# Mutating a nanobody against an AlpA family phage regulatory protein

The target is an AlpA family phage regulatory protein from Rhodobacterales.

Target sequence: MPHASTVWVSVDEIALRFGVSRNTVWRWSRTSENKFPNPVRLTPRVTRWRLADIERFEKALAGASSP

Starting nanobody, numbered sequentially rather than by an antibody scheme: QVQLQESGGGLVQPGSSLRLSCAASGFPFEFFSMHWVRQAPGKGPEWVSIISADGERTNYATSVKGRFSISRDNPSKTLYLQMNSLRPEDSAVYYCARSLYFGGSGSDYLLYLDYRGQGTQVTVSS

The two are predicted to dock like this:
Amino acid sequence: MPHASTVWVSVDEIALRFGVSRNTVWRWSRTSENKFPNPVRLTPRVTRWRLADIERFEKALAGASSP
Amino acid sequence: QVQLQESGGGLVQPGSSLRLSCAASGFPFEFFSMHWVRQAPGKGPEWVSIISADGERTNYATSVKGRFSISRDNPSKTLYLQMNSLRPEDSAVYYCARSLYFGGSGSDYLLYLDYRGQGTQVTVSS
Repeated sequence: MPHASTVWVSVDEIALRFGVSRNTVWRWSRTSENKFPNPVRLTPRVTRWRLADIERFEKALAGASSP
Repeated sequence: QVQLQESGGGLVQPGSSLRLSCAASGFPFEFFSMHWVRQAPGKGPEWVSIISADGERTNYATSVKGRFSISRDNPSKTLYLQMNSLRPEDSAVYYCARSLYFGGSGSDYLLYLDYRGQGTQVTVSS
């Protein structure tokens, strides 16, 4: 499978996207009841999220909001 | 199911202060940027202020900067607007509104709002 099909995003990229601090992103990741996507530890020192998981989460938030 | 309920409006004199509240339910409040928007009779909506999902970033329309302060309390799912030094031109129905992202500027914020409440009336007259 080509690696180009998986887009990885950093904690800083997520923080910028949602307009929140890095600490907020890490807190979201530890709070299971909010269903924020789990990160993937790519190496012992590198933790990332799949962009597809972030986008799925965003769509679920927007879709659940329809009155 | 998404509900935004504004309160705290009233009739006040110029120079007075008011604090508006917005109670949110039916969605995970902590992930949304929140806004205040106001609309005076016969005018289009005017964006007033934004606060980021974690409350650490804010921005204001030039017309209210230095007089209004936006804040939020995520545990209680409540958004606030402290309005000081009120002027007759601040008279409007004030709505709270949500957006998923923290972005845009001025009137561009209105394009990102996907839901707003019923509003609370603020009237500033002598």

Every structure and outcome here is a computed prediction, not a bench measurement.

## Step 1: F32I, D54E, Y101W

In the starting nanobody, our first baseline, F32 in CDR1 rests against target L61. D54 in CDR2 sits against target V20 and T24, hydrogen bonding to T24 and the S21 backbone. Y101 in CDR3 contacts target R17 and hydrogen bonds to E58.

With F32I, D54E and Y101W in place, predicted binding is much weaker than for the baseline. No reliable complex emerges, and with all three loops altered, the damage can't be traced to one mutation.

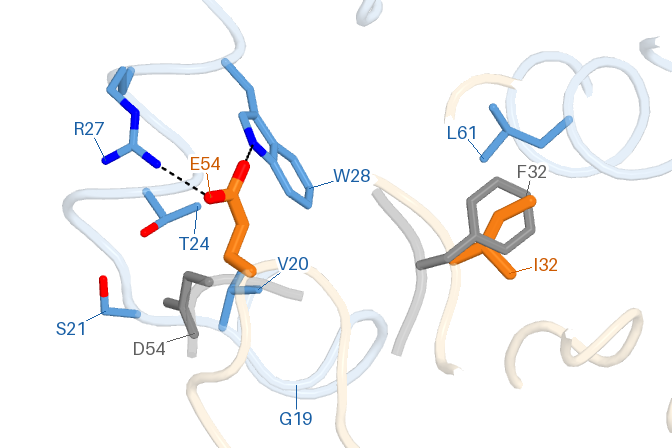
D54E and F32I with target S21, T24 and L61, showing old side chains in gray, new ones in orange and target residues in blue. These views use one predicted model apiece and draw its polar contacts as dashes; the text follows the consensus of the predictions, so the two can differ.

## Step 2: F31Y, D54I, L100N

F31 in CDR1 nestles among target W28, N34, F36, F57 and L61. D54 bonds to target S21 and T24, while L100 in CDR3 leans on target E58 and L61.

Compared with the baseline, the binder carrying F31Y, D54I and L100N shows a large loss of predicted affinity. Its placement is uncertain. Plausibly, adding polarity at two greasy contacts while removing it from a hydrogen bonding site mismatches the surfaces.

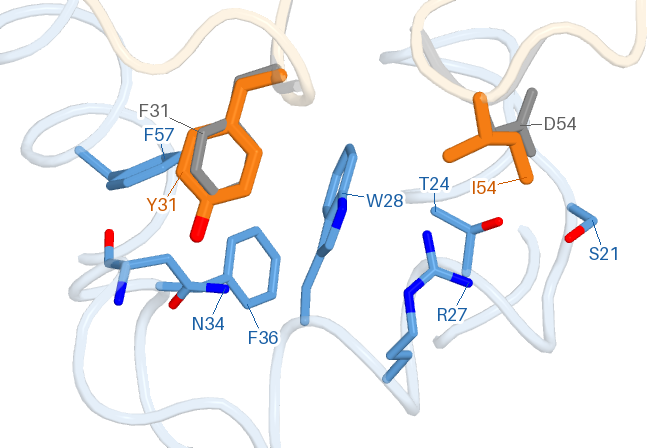
F31Y and D54I overlaid on the baseline pose, with target S21, T24, W28 and F57.

## Step 3: R57H, L100R, Y101D

Binder R57 in CDR2 only grazes target G19, while L100 and Y101 together cover target R17, E58 and L61.

The modelled grip of this variant loosens. H57 still grazes target G19, but neither R100 nor D101 holds a contact. Binder F102 shifts from target G19 to F18 and E58, and D54 adds a bond to target S21. The new charges may be poor substitutes for the lost packing.

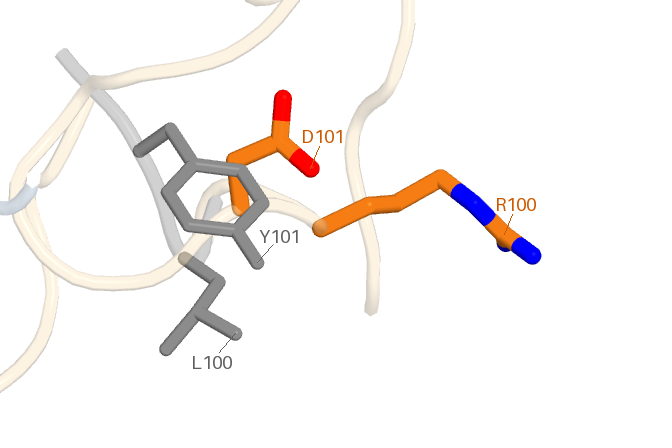
L100R and Y101D, with the old binder overlaid on the new pose and no target residue close enough to draw.

## Step 4: D54S, Y101D, F102Y

Binder D54 bonds to target S21 and T24, Y101 bonds to target E58, and F102 in CDR3 lies over target G19.

The computed result is much weaker binding, with no dependable pose. Serine may be too short to reproduce the D54 bonds, and D101 could repel target E58, but both are guesses.

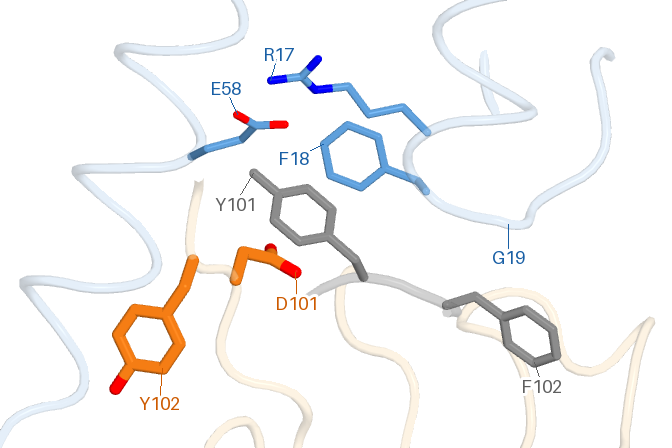
Y101D and F102Y overlaid on the baseline pose, with target R17, F18, G19 and E58.

## Step 5: P28N, F31Y, D114G

P28 in CDR1 touches target L61, beside the aromatic patch that binder F31 occupies. D114 in CDR3 has no lasting contact with the target.

With these mutations in place, binding is expected to be far weaker than for the baseline. The complex can't be modelled with confidence. Both CDR1 mutations bring polar groups to a mostly hydrophobic surface, and the glycine could loosen CDR3.

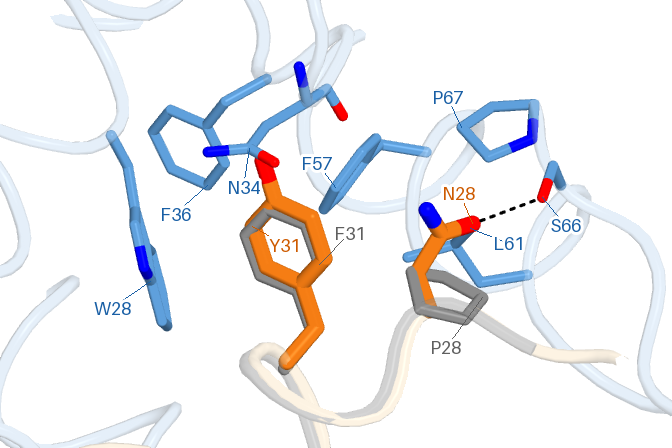
F31Y and P28N with target W28, N34, F36, F57 and L61.

## Step 6: R57N

Binder R57 makes only a glancing contact with target G19.

Compared with the baseline, the R57N binder shows essentially no change in predicted affinity. N57 does form a hydrogen bond to the target G19 backbone, but this may merely replace a bond to water. The starting sequence remains the baseline.

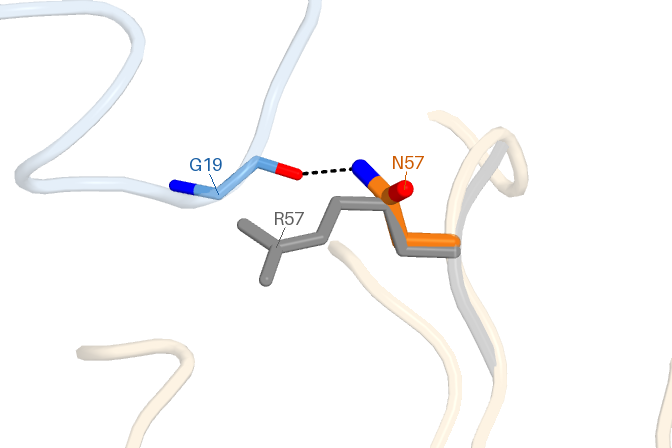
R57N with target G19.

## Step 7: F31V, D54N, Y101F

Binder F31 fills the patch around target W28 and F57, D54 bonds to target S21 and T24, and Y101 bonds to target E58.

The predicted grip of this variant loosens sharply, leaving no trustworthy pose. Each mutation removes something potentially useful: a ring at 31, a charge at 54 and a hydroxyl at 101. Their costs can't be separated here.

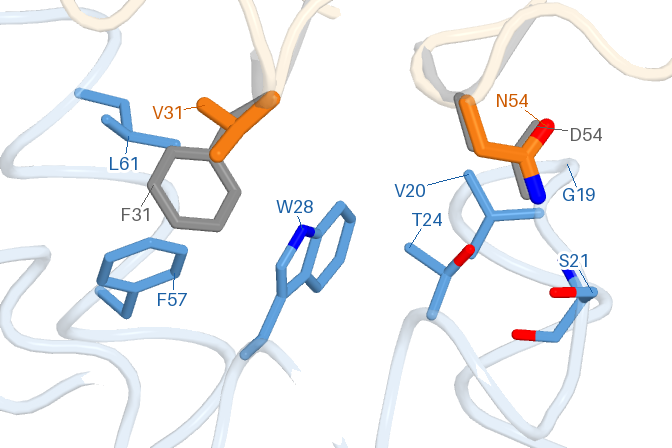
F31V and D54N overlaid on the baseline pose, with target S21, T24, W28 and F57.

## Step 8: Y101P

Binder Y101 lies against target R17 and E58 and hydrogen bonds to the latter.

Computed binding for Y101P is about the same. P101 touches target L61, binder L100 loses target E58 and L61, and F102 moves from target G19 to E58. CDR3 apparently finds a comparable arrangement, so the tyrosine looks dispensable. The mutation isn't kept.

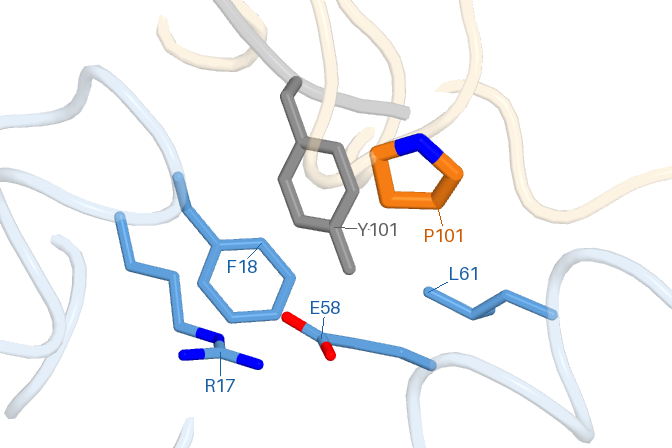
Y101P with target R17, F18, E58 and L61.

## Step 9: S52G

S52 in CDR2 hydrogen bonds to the backbone of target G19.

With S52G in place, predicted binding is stronger than for the baseline. G52 only brushes target F18 and G19, but its neighbours gain. Binder A53 makes a backbone-to-backbone hydrogen bond with target F18 and settles against W28, while D54 adds a bond to target S21. Removing the side chain probably lets the loop seat more closely, which outweighs the lost bond. S52G becomes the baseline.

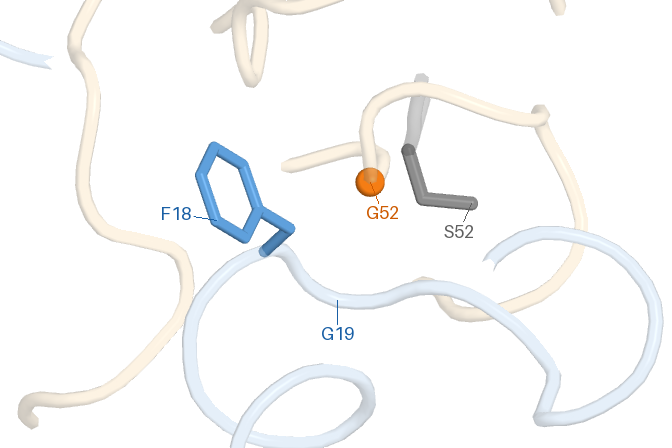
S52G with target F18 and G19.

## Step 10: A53N, E56Q, R98I

Binder A53 now engages target F18 and W28. E56 in CDR2 skims target S21, and R98 in CDR3 skims target A62.

Compared with the baseline, this triple mutant shows a large loss of expected affinity and can't be placed reliably. Crowding by N53 is a reasonable suspicion, though the other mutations may contribute.

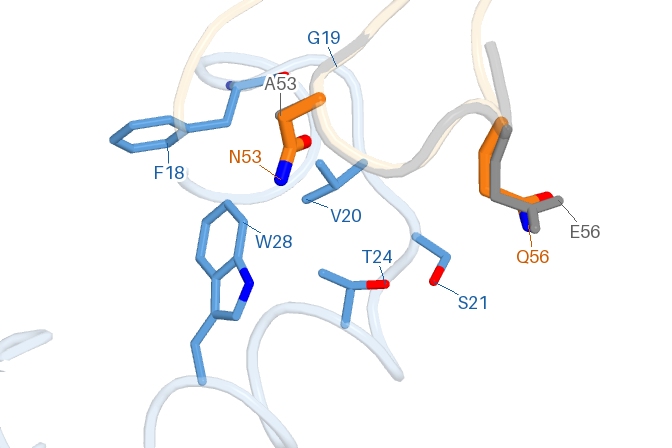
A53N and E56Q overlaid on the baseline pose, with target F18, S21 and W28.

## Step 11: P28V, D54W, R98Y

Binder P28 touches target L61, D54 bonds to target S21 and T24, and R98 just reaches target A62.

The modelled grip of this variant loosens greatly, and no convincing complex forms. Tryptophan is bulky and can't accept hydrogen bonds as aspartate does. Every D54 replacement so far accompanies a large loss, suggesting that both size and charge matter, although none is tested alone.

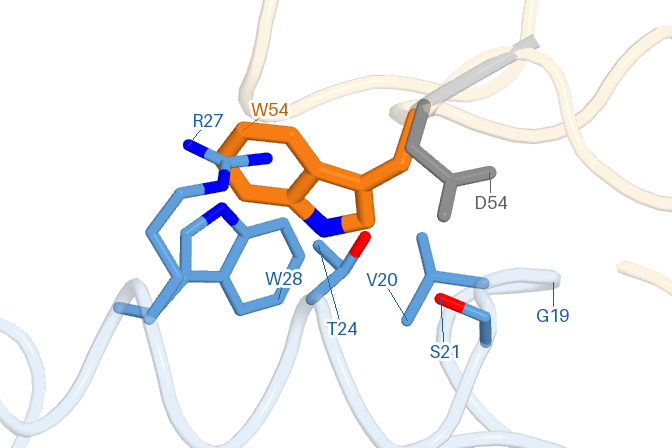
D54W overlaid on the baseline pose, with target V20, S21, T24 and R27.

## Step 12: F31M, F32M, R57K

Binder F31 contacts target W28, N34, F57 and L61, and F32 shares that leucine. Binder R57 now lies on target G19 and bonds to the V20 backbone.

The calculation gives weaker binding. M31 stays in the patch, trading target L61 for F36, while M32 disengages. K57 keeps only target G19. Binder A53 loses its bond to target F18, although R98 picks up target S65. Flexible methionines likely cover this surface less well than rings, but the CDR2 losses could also matter.

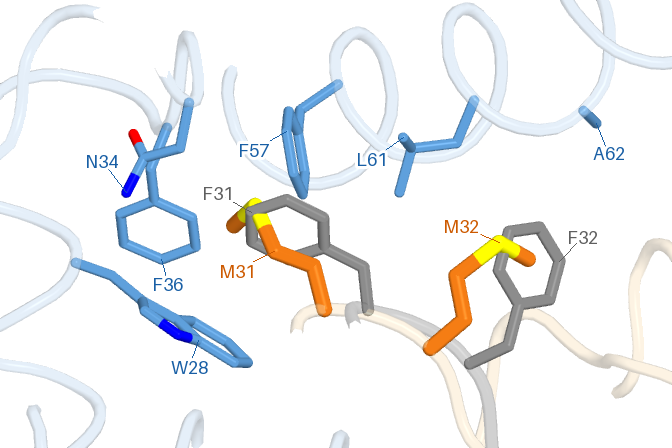
F31M and F32M with target W28, F36, F57 and L61.

## Step 13: A53S

Binder A53 rests on target W28 and pairs its backbone with that of target F18.

With A53S in place, predicted binding is much weaker than for the baseline. S53 keeps the backbone pairing and even adds a hydrogen bond to the target F18 backbone, but the W28 contact disappears. This snug spot seems to prefer a small nonpolar group, which also fits the A53N variant. An extra hydrogen bond need not repay the cost of burying a hydroxyl.

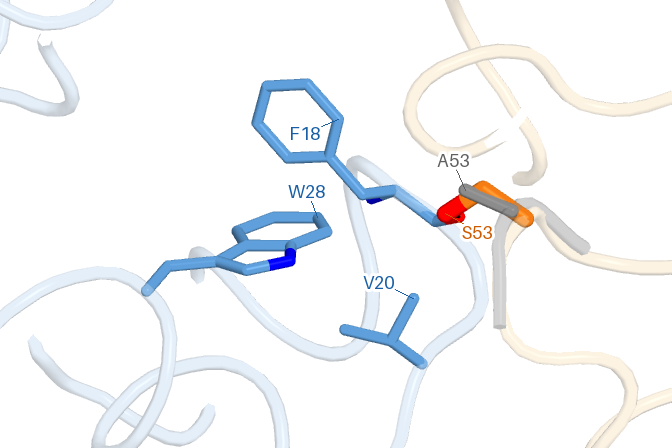
A53S with target F18, V20 and W28.

## Step 14: P28M, R57N, Y101T

Binder P28 touches target L61, and R57 engages target G19 and V20. In this baseline, Y101 only brushes target R17.

Compared with the baseline, the binder carrying all three mutations shows a gain in predicted affinity. M28 still contacts target L61, N57 lies on target G19 and bonds to its backbone, and T101 stays marginal. Methionine may suit the hydrophobic surface better, but the contacts don't clearly explain the gain. All three join S52G in the baseline.

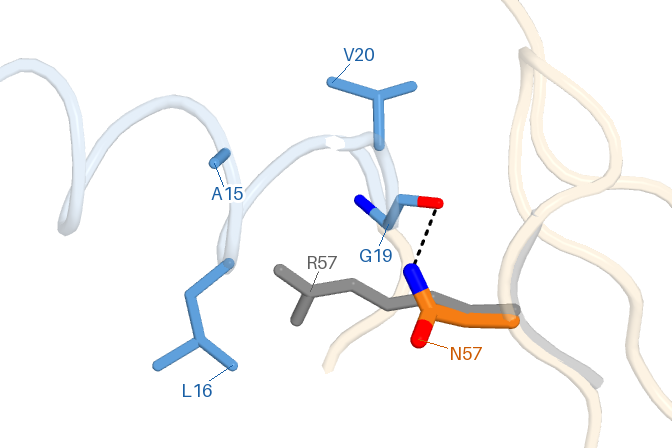
R57N with target L16, G19 and V20.

## Step 15: F32I

The ring of binder F32 lies against L61 on a target helix.

The predicted grip of the F32I variant loosens. I32 still reaches target L61, but binder L100 loses target E58. Together with the F32M variant, this suggests that hydrophobicity alone is insufficient, and the ring may also help position CDR3.

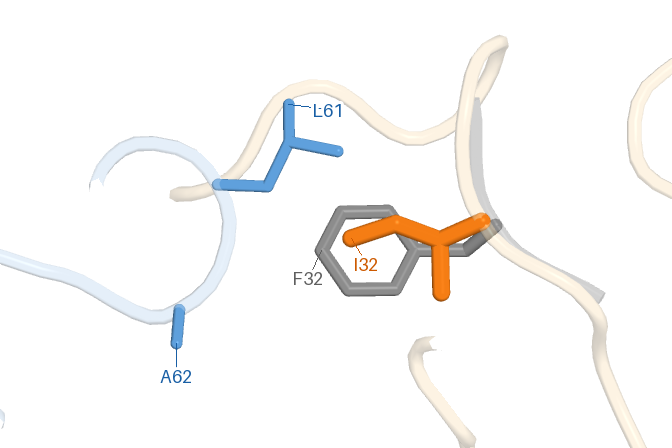
F32I with target L61 and A62.

## Step 16: G103I

G103 in CDR3 has no side chain and makes only slight contact with target R17.

Computed binding for G103I is tighter. I103 lies against target L16 and R17, probably covering the leucine and the nonpolar stem of the arginine. It adds this surface without costing contacts elsewhere, and is carried into the baseline.

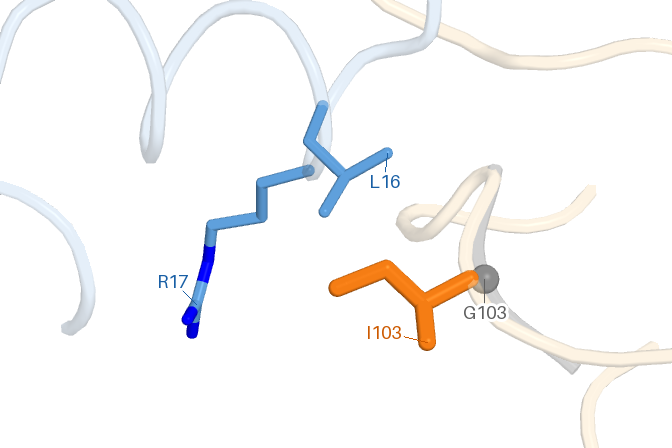
G103I with target L16 and R17.

## Step 17: F31I

Binder F31 sits among target W28, N34, F57 and L61.

With F31I in place, modelled binding is far weaker than for the baseline. I31 keeps target W28, F57 and L61 and swaps N34 for F18, while binder T101 gains a bond to the target R17 backbone. Those contacts hardly explain so large a drop. A flat, nonpolar ring probably fits this aromatic patch best, consistent with the losses in variants carrying Y, V or M here.

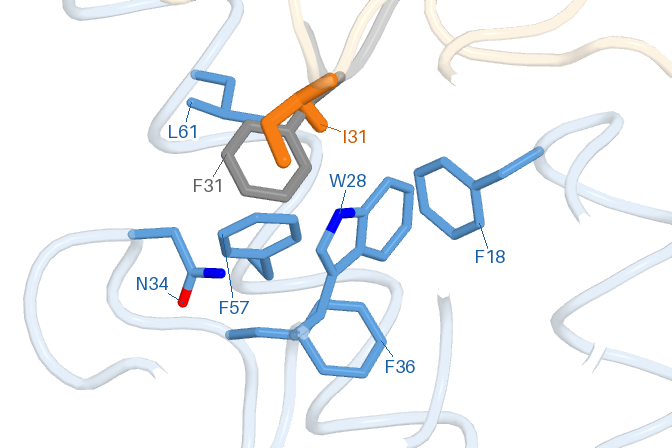
F31I with target F18, W28, N34, F57 and L61.

## Step 18: N57R

Binder N57 lies on target G19 and bonds to its backbone. This mutation restores the original arginine.

Compared with the baseline, the N57R binder shows no appreciable change in predicted affinity. R57 keeps the target G19 contact and bonds to the V20 backbone instead. The two residues seem interchangeable, so the gain in step 14 more likely comes from M28, T101 or both. N57 stays.

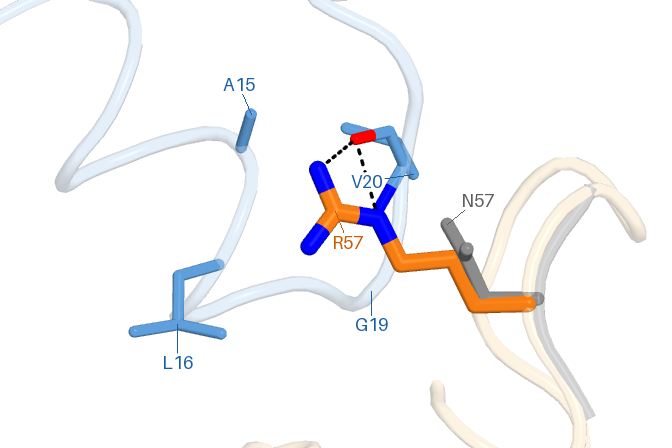
N57R with target L16, G19 and V20.

## Step 19: Y115L

Y115, at the end of CDR3, has no persistent contact with the target.

The predicted grip of the Y115L variant neither tightens nor loosens. L115 makes no stable contact either, although binder T101 gains a bond to the target R17 backbone. Position 115 probably lies outside the working interface, and the baseline is unchanged.

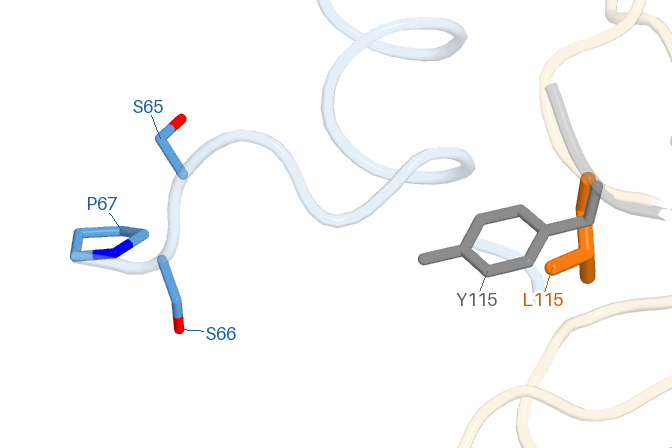
Y115L with target S65, S66 and P67.

## The resulting design

The best design carries P28M, S52G, R57N, Y101T and G103I. It is predicted to bind far better than the starting nanobody, with a confidently modelled interface.

Final sequence: QVQLQESGGGLVQPGSSLRLSCAASGFMFEFFSMHWVRQAPGKGPEWVSIIGADGENTNYATSVKGRFSISRDNPSKTLYLQMNSLRPEDSAVYYCARSLTFIGSGSDYLLYLDYRGQGTQVTVSS

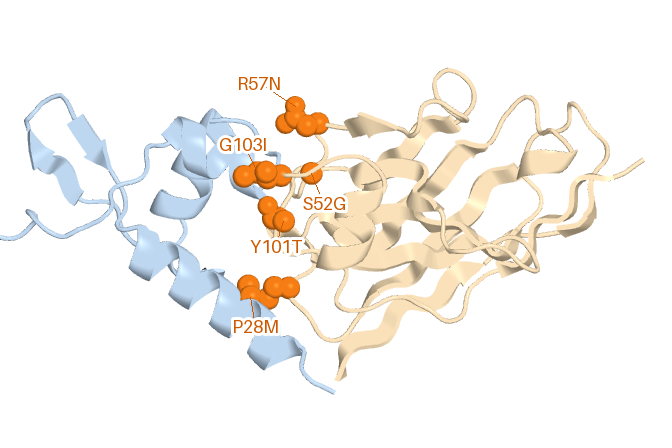
The final complex, with the target in pale blue, the binder in pale orange and side chains that differ from the start as orange spheres.

## What this target wants from a binder

In CDR1, the predictions favor phenylalanine at both 31 and 32, covering the hydrophobic surface around target W28, F57 and L61. Isoleucine is costly at either position, especially 31. Methionine fits alongside at 28, reaching target N34 and L61 in the final model.

In CDR2, they favor a close approach to target F18 through T24. That means glycine at 52, a small nonpolar alanine at 53, and probably aspartate at 54 for its hydrogen bonds, though that evidence comes only from combined mutations. Binder position 57 takes asparagine or arginine, either of which can bond to the target backbone.

In CDR3, they favor hydrophobic side chains: L100 on target E58 and L61, F102 on target F18 and G19 with a backbone bond to R17, and I103 on target L16 and R17. Of these, only I103 is tested alone. Positions 101 and 115 look more forgiving.

The predictions argue against losing the CDR1 rings, adding polarity or bulk at 53, and charging 100 and 101 together. They also discourage chasing hydrogen bonds at the expense of close nonpolar packing.